Engineer: The target is an acyl-CoA thioesterase from Oceanospirillaceae.

Target sequence: MGQEILERFPVRLEIPIAWGEMDAFQHVNNLVYLRWFESARMAYFEACDYVAIKDEEGVGPILRDSRIRYRIPLTFPGNVISATRVTRIEQDRFVMEHIVYSVEHQAVAAEGEAVVVCVNYKAGGKAEIPERYRQFMLNNEPMTPELFD

Starting minibinder sequence: SALELFEKAMYEGASPEDVVEMSEILEEKAAEYIERNPKYKDFIEEEVELVLEEAEELVKEGDYLGAVSVLNGMVLLVEN

The predicted pose of the binder on its target:
Amino acid sequence: MGQEILERFPVRLEIPIAWGEMDAFQHVNNLVYLRWFESARMAYFEACDYVAIKDEEGVGPILRDSRIRYRIPLTFPGNVISATRVTRIEQDRFVMEHIVYSVEHQAVAAEGEAVVVCVNYKAGGKAEIPERYRQFMLNNEPMTPELFD
Amino acid sequence: SALELFEKAMYEGASPEDVVEMSEILEEKAAEYIERNPKYKDFIEEEVELVLEEAEELVKEGDYLGAVSVLNGMVLLVEN
């Protein structure tokens, strides 16, 4: 069953496809998939309380890079589920897996990976992952992330 | 345009030449960013080195789109 893969992901957002998101090739523009990844990533950070941690500790997450593989071109109308999880935790960064699941196709339409680095905005350099992020990840990830710290 | 190069790579397929071009853009943009933000110099230099190494490994695996993608991500970081 296609939706069982979603059980691996603690953050899942259902997002309606907008007509204006299609491009001249009559499919959802490839950049929109990256925005769907971003929405789920920001929901994950919000669940970790990232605004408060940044205010209190001066530390916040920065997207260092991401990769994407497109599998199914999508069209309006329809819905996607943008989902993300942490797969690897290091001292000052973590790796996230992203998927875009098509409700209509009952399949993963895109998948990707992002590297997120923790930065101290006052000092201007890398920071250790806040303990509150680490605890949220360890307590809420259905599949335990790989630990390299 | 790093965005134009990335979009071309997404729609048309990435080549080794695209990876080289994006690497050059990254090095230029990183130097400009460091000049505007000297307190981040050590951080940016270290992360650029790591991203370039990751891109090289992806190229060895034949994953040119992956290489362009990780480089583009760092370009976005250093553009603002």

Analyst: All structures and binding outcomes here are computed predictions, not measurements.

Engineer: What does Y40W, in the binder's third helix, do?

Analyst: It is predicted to strengthen binding. Y40 rests against target G124, while W40 also reaches target V119 and Y121, and binder F43 gains contact with target I62. The larger ring probably covers this nonpolar patch more fully. W40 is carried forward.

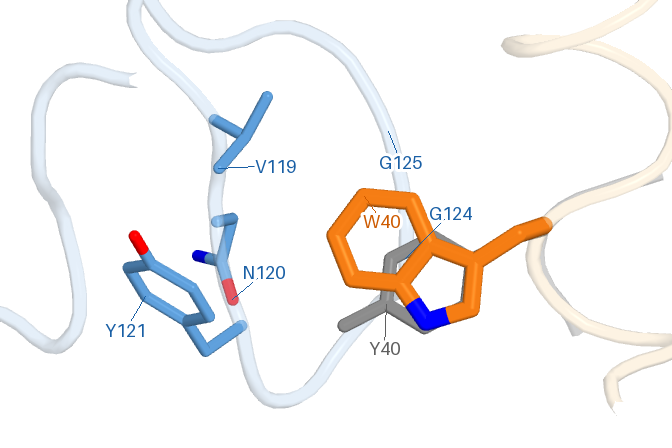
Y40W near target V119, Y121 and G124, with the old side chain gray, the new one orange and target residues blue. In every panel, a dashed line is a polar contact in that particular model; the discussion ignores those that don't recur across predictions.

Engineer: How about E47V in the same helix?

Analyst: That candidate ranks far lower than the best design so far. E47 lies against target R64 and forms salt bridges with R64 and R93. With valine, the binder has no reliable placement, plausibly because nothing at this position pairs with those positive charges. E47 stays.

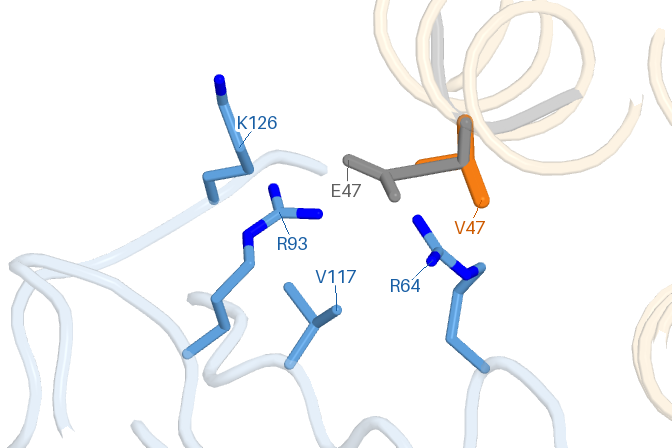
E47V overlaid on the earlier design's pose, near target R64 and R93.

Engineer: Back at position 40, what happens with W40Q?

Analyst: The calculation strongly disfavors it. Tryptophan covers target V119, Y121 and G124, whereas the glutamine candidate gives no trustworthy complex. A flexible polar amide is probably a poor substitute for a broad ring.

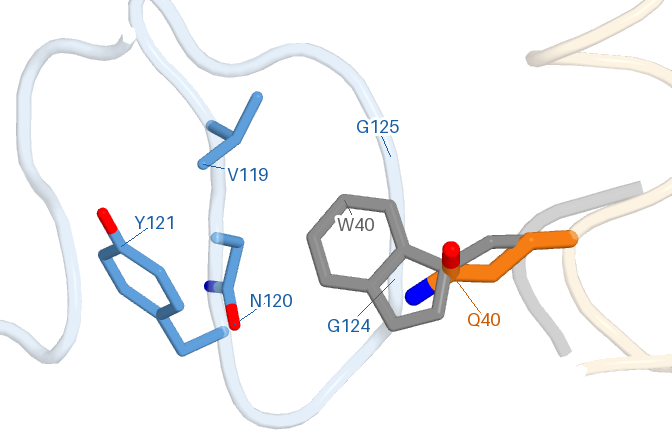
W40Q overlaid on the earlier design's pose, near target V119, Y121 and G124.

Engineer: And W40T?

Analyst: It is predicted to weaken binding greatly. The binder's position is too uncertain to assign new contacts. Threonine has a methyl group, but is likely too short to span the target patch that tryptophan covers.

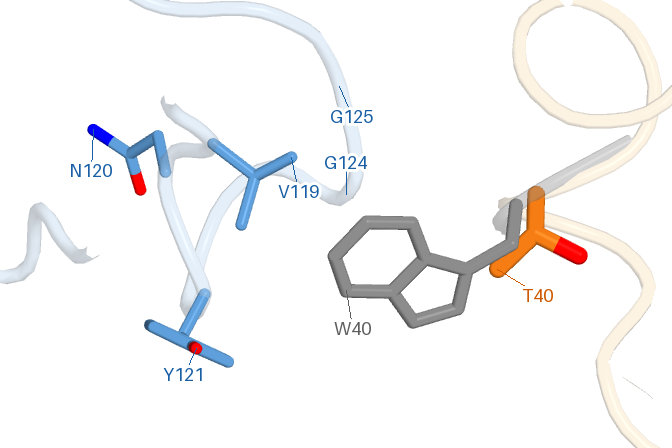
W40T superimposed on the earlier design's pose, beside target V119, Y121 and G124.

Engineer: What about W40S?

Analyst: This also ranks far lower, with no dependable bound arrangement. Serine offers even less surface to target V119 and Y121. Taken together, the variants suggest that this position needs a large aromatic side chain, so W40 remains.

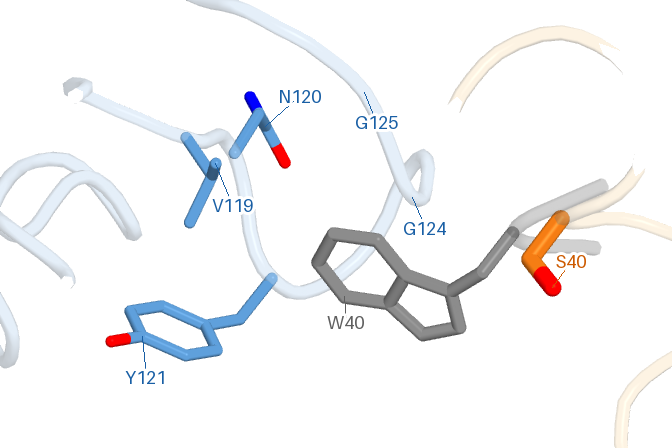
W40S placed on the earlier design's pose, with target V119, Y121 and G124.

Engineer: How does S69Q in the fourth helix fare?

Analyst: The calculation strongly favors it. Both residues lie against target R67, but serine hydrogen-bonds to the backbone of target S66, and glutamine to that of I68. Its longer reach may suit this strand better. The gain comes even though binder L3 loses contact with target L31, and binder M10 with target N30. Q69 joins W40 in the best design so far.

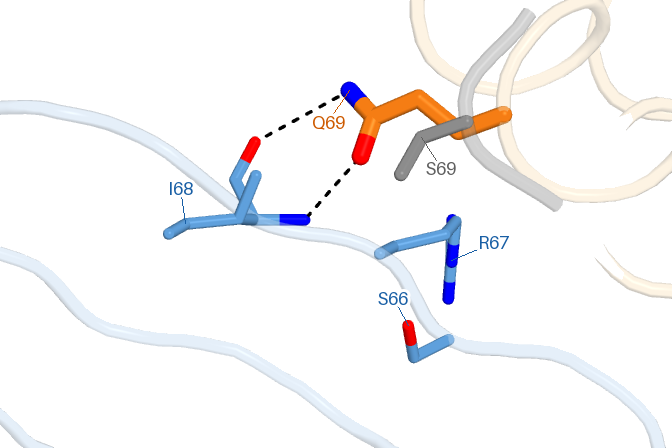
S69Q beside target S66, R67 and I68.

Engineer: What does reversing a charge with E54K in the third helix do?

Analyst: Binding is predicted to strengthen. E54 forms a salt bridge with target R64 but sits near the negative D65. K54 pairs with D65 instead, while lying near the positive R64 and R67. Binder E47 also gains packing against target R64. Either charge meets some repulsion on this mixed surface, and the balance apparently favors pairing with D65. K54 is kept.

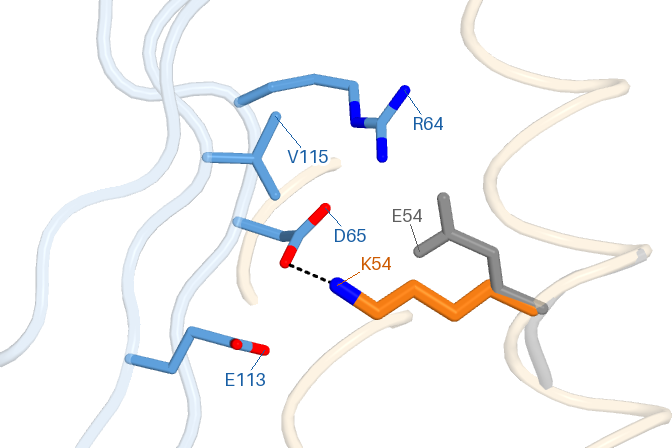
E54K with target R64, D65, E113 and V115.

Engineer: And the same swap a turn along, E57K?

Analyst: The ranking is essentially unchanged. Neither glutamate nor lysine makes lasting contact with the target here, which probably explains why the charge matters little. The design keeps E57.

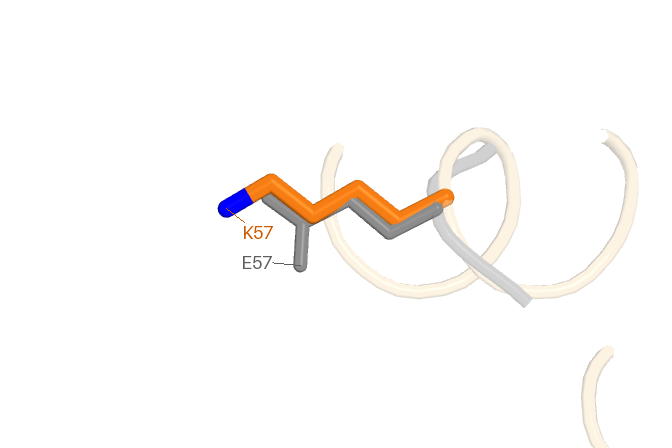
E57K, with no target residue near enough to draw.

Engineer: What comes of M74K in the fourth helix?

Analyst: It ranks far lower. M74 nestles against target R64, and their backbones share a hydrogen bond. The lysine candidate cannot be placed with confidence. Lysine has the same backbone groups, so the likelier problem is a positive side chain beside an arginine. M74 stays.

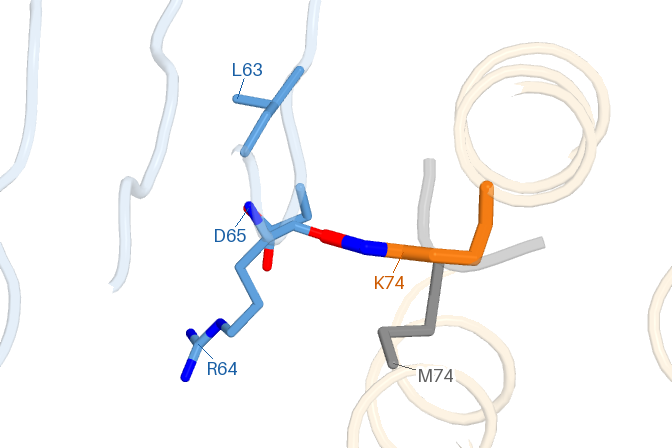
M74K near target L63, R64 and D65.

Engineer: How does L76N, in that same helix, compare?

Analyst: The calculation has no real preference. Neither leucine nor the more polar asparagine engages the target consistently, so there seems little to gain or lose. L76 is retained.

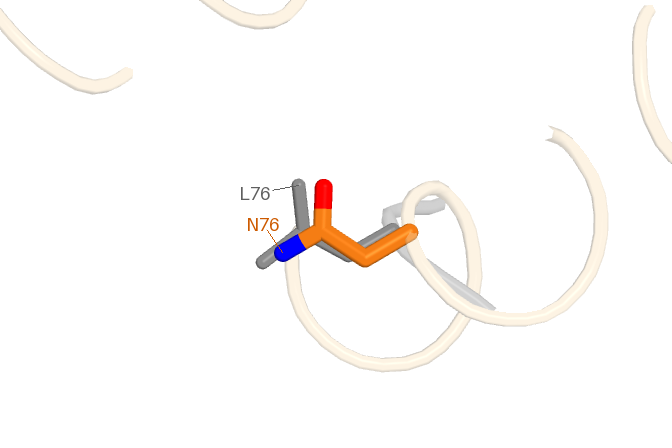
L76N, with no target residue within drawing range.

Engineer: Over in the first helix, what about Y11F?

Analyst: It ranks about level with the best design so far. Y11 hydrogen-bonds to target D23, N29 and the backbone of N30, and also rests against N30. Phenylalanine lacks the hydroxyl and only grazes these residues. The contacts don't explain why that loss costs so little, though polar groups can also be satisfied by water. Y11 stays.

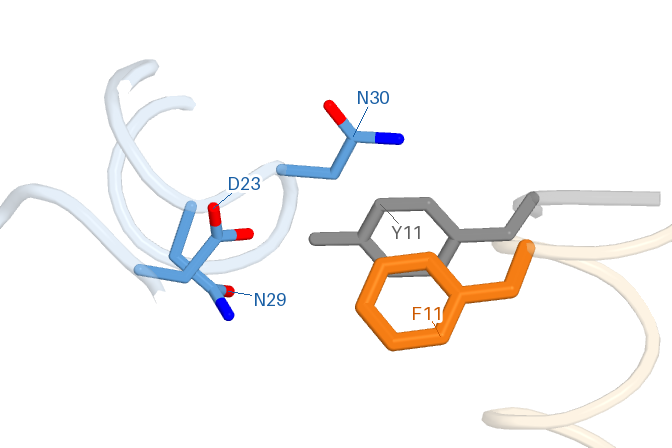
Y11F beside target D23, N29 and N30.

Engineer: What is the prediction for L71R in the fourth helix?

Analyst: It is predicted to weaken binding. Neither residue holds a steady contact with the target. Elsewhere, binder M10 gains contact with target I68, and binder K54 a salt bridge with target E113, which doesn't account for the decline. Arginine might disturb the binder's own packing, but that is conjecture. L71 is kept.

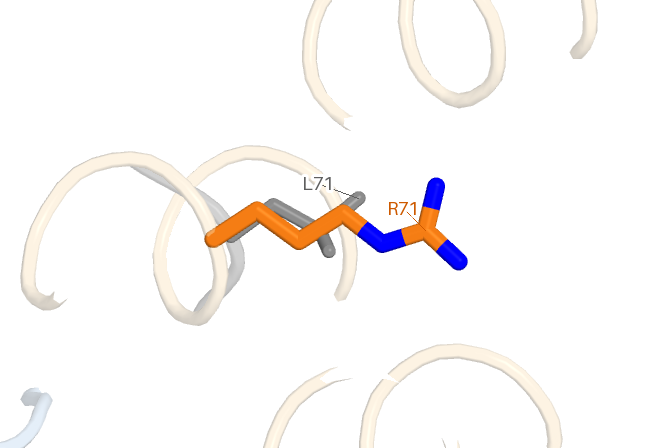
L71R, with no target residue close enough to show.

Engineer: And M10V in the first helix?

Analyst: Predicted binding is about the same. Methionine touches target Y70, and valine touches both Y70 and N30, while binder E7 loses contact with target L31. These changes may offset one another. The edit isn't carried forward.

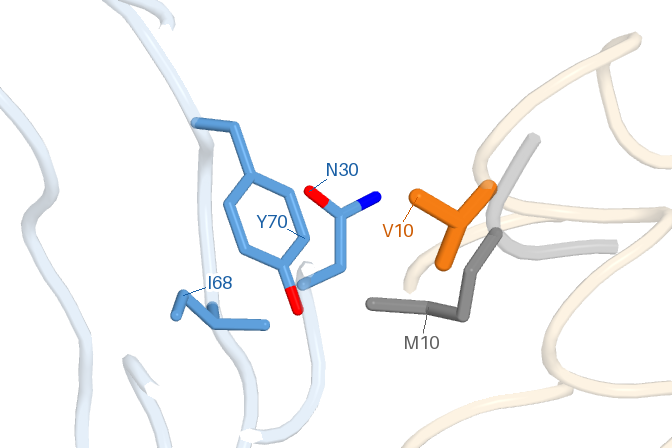
M10V among target N30, I68 and Y70.

Engineer: How does L77E, toward the end of the fourth helix, do?

Analyst: The calculation disfavors it. Leucine lies against target I62 and R64, but glutamate keeps only I62, and binder M74 also loses its packing against R64. No salt bridge appears in return. This spot seems to suit a nonpolar group that can meet the isoleucine and the arginine's hydrocarbon stem, and L77 remains.

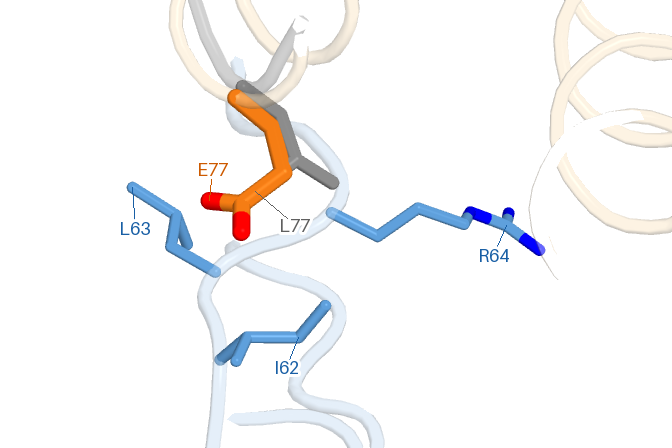
L77E next to target I62, L63 and R64.

Engineer: What about S23G in the second helix?

Analyst: It ranks about the same. Neither residue has a persistent target contact. Glycine can destabilize a helix, but no clear penalty shows here. S23 stays.

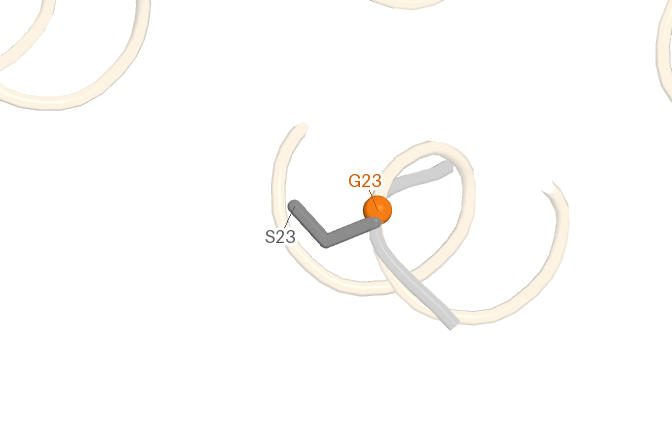
S23G, with no target residue near enough to include.

Engineer: What happens with V70K in the fourth helix?

Analyst: Binding is predicted to weaken sharply. Valine sits against target D65 and R67. Lysine keeps those contacts and adds salt bridges to target D65 and E113, but binder K54 loses its own bridge to D65 and its proximity to target R64 and R67. The lysines may compete for one site, and confining a charge at the interface may cost more than the new bridges return. V70 is retained.

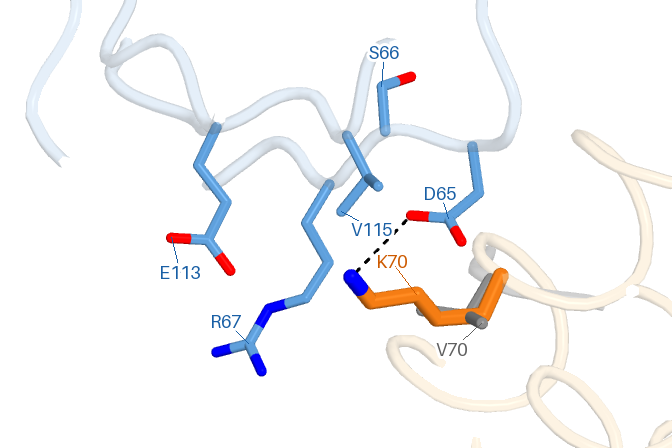
V70K with target D65, R67 and E113.

Engineer: How does Q69N, next door, compare?

Analyst: That candidate ranks far lower. Like glutamine, asparagine contacts target R67 and hydrogen-bonds to the I68 backbone, so the local contacts don't explain the drop. Farther away, binder Y11 loses its packing and backbone hydrogen bond with target N30 and picks up target F25, while binder K54 is no longer near target R67. Perhaps the shorter amide reaches the strand only by shifting the binder. Q69 stays.

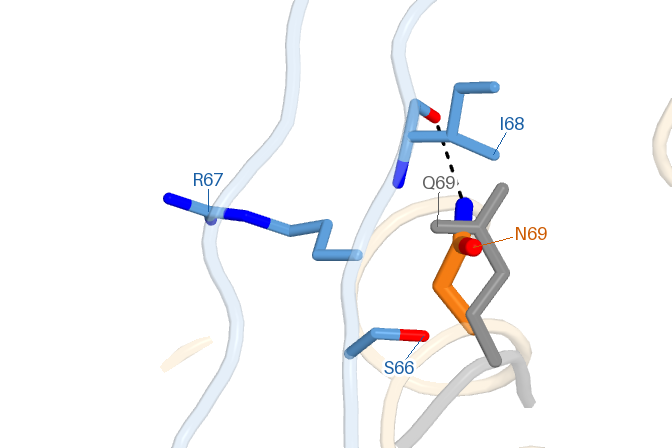
Q69N beside target S66, R67 and I68.

Engineer: And V70L?

Analyst: It is disfavored by the calculation. Leucine keeps valine's contact with target D65 but loses R67. Binder K54 loses its salt bridge to D65 and its proximity to target R64, while binder W40 gains contact with target G125. Both larger replacements at position 70 disrupt the K54 pairing, which suggests crowding. V70 remains.

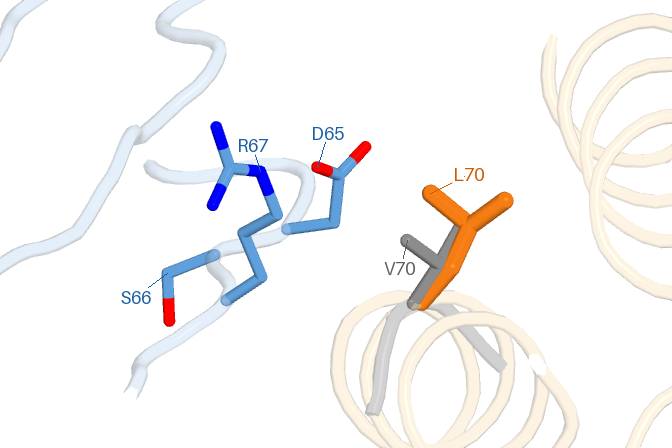
V70L near target D65, S66 and R67.

Engineer: Which design ranks highest overall?

Analyst: The one carrying Y40W+E54K+S69Q, which ranks far higher than the start.

Its sequence is: SALELFEKAMYEGASPEDVVEMSEILEEKAAEYIERNPKWKDFIEEEVELVLEKAEELVKEGDYLGAVQVLNGMVLLVEN

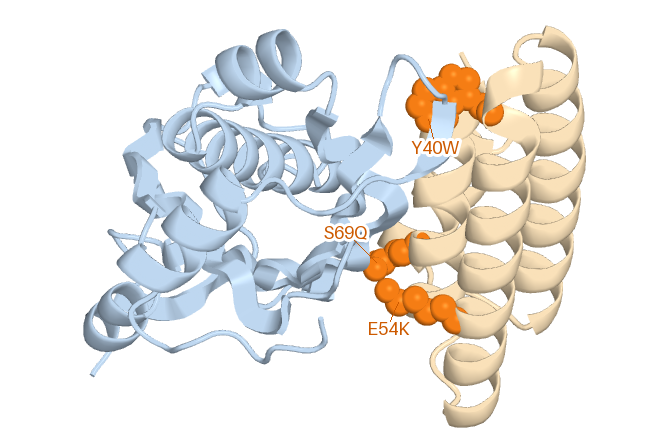
The whole final complex, with the target pale blue, the binder pale orange and the side chains of Y40W+E54K+S69Q as orange spheres.

Engineer: So what does this target want from a binder?

Analyst: On the binder's third helix, the predictions favor a large aromatic residue at 40, tryptophan over tyrosine, covering target V119, Y121 and G124. They also favor glutamate at 47 for target R64 and R93, and lysine at 54 for target D65. Binder F43 packs broadly nearby, though no edit tests it.

On the fourth helix, they favor glutamine at 69 reaching the target I68 backbone, a compact valine at 70, and nonpolar M74 and L77 against target R64, with L77 also meeting I62. The first helix contacts the target too, but tolerates M10V or Y11F. The edits at binder positions 23, 57 and 76, which lack steady contacts, make little difference.

The predictions argue against small or polar replacements for the ring at 40, removing the charge at 47, shortening 69, enlarging 70, and introducing charge through L71R, M74K or L77E. An added salt bridge is not enough on its own, since the favored side chains also appear to fit the space and preserve their neighbors' contacts.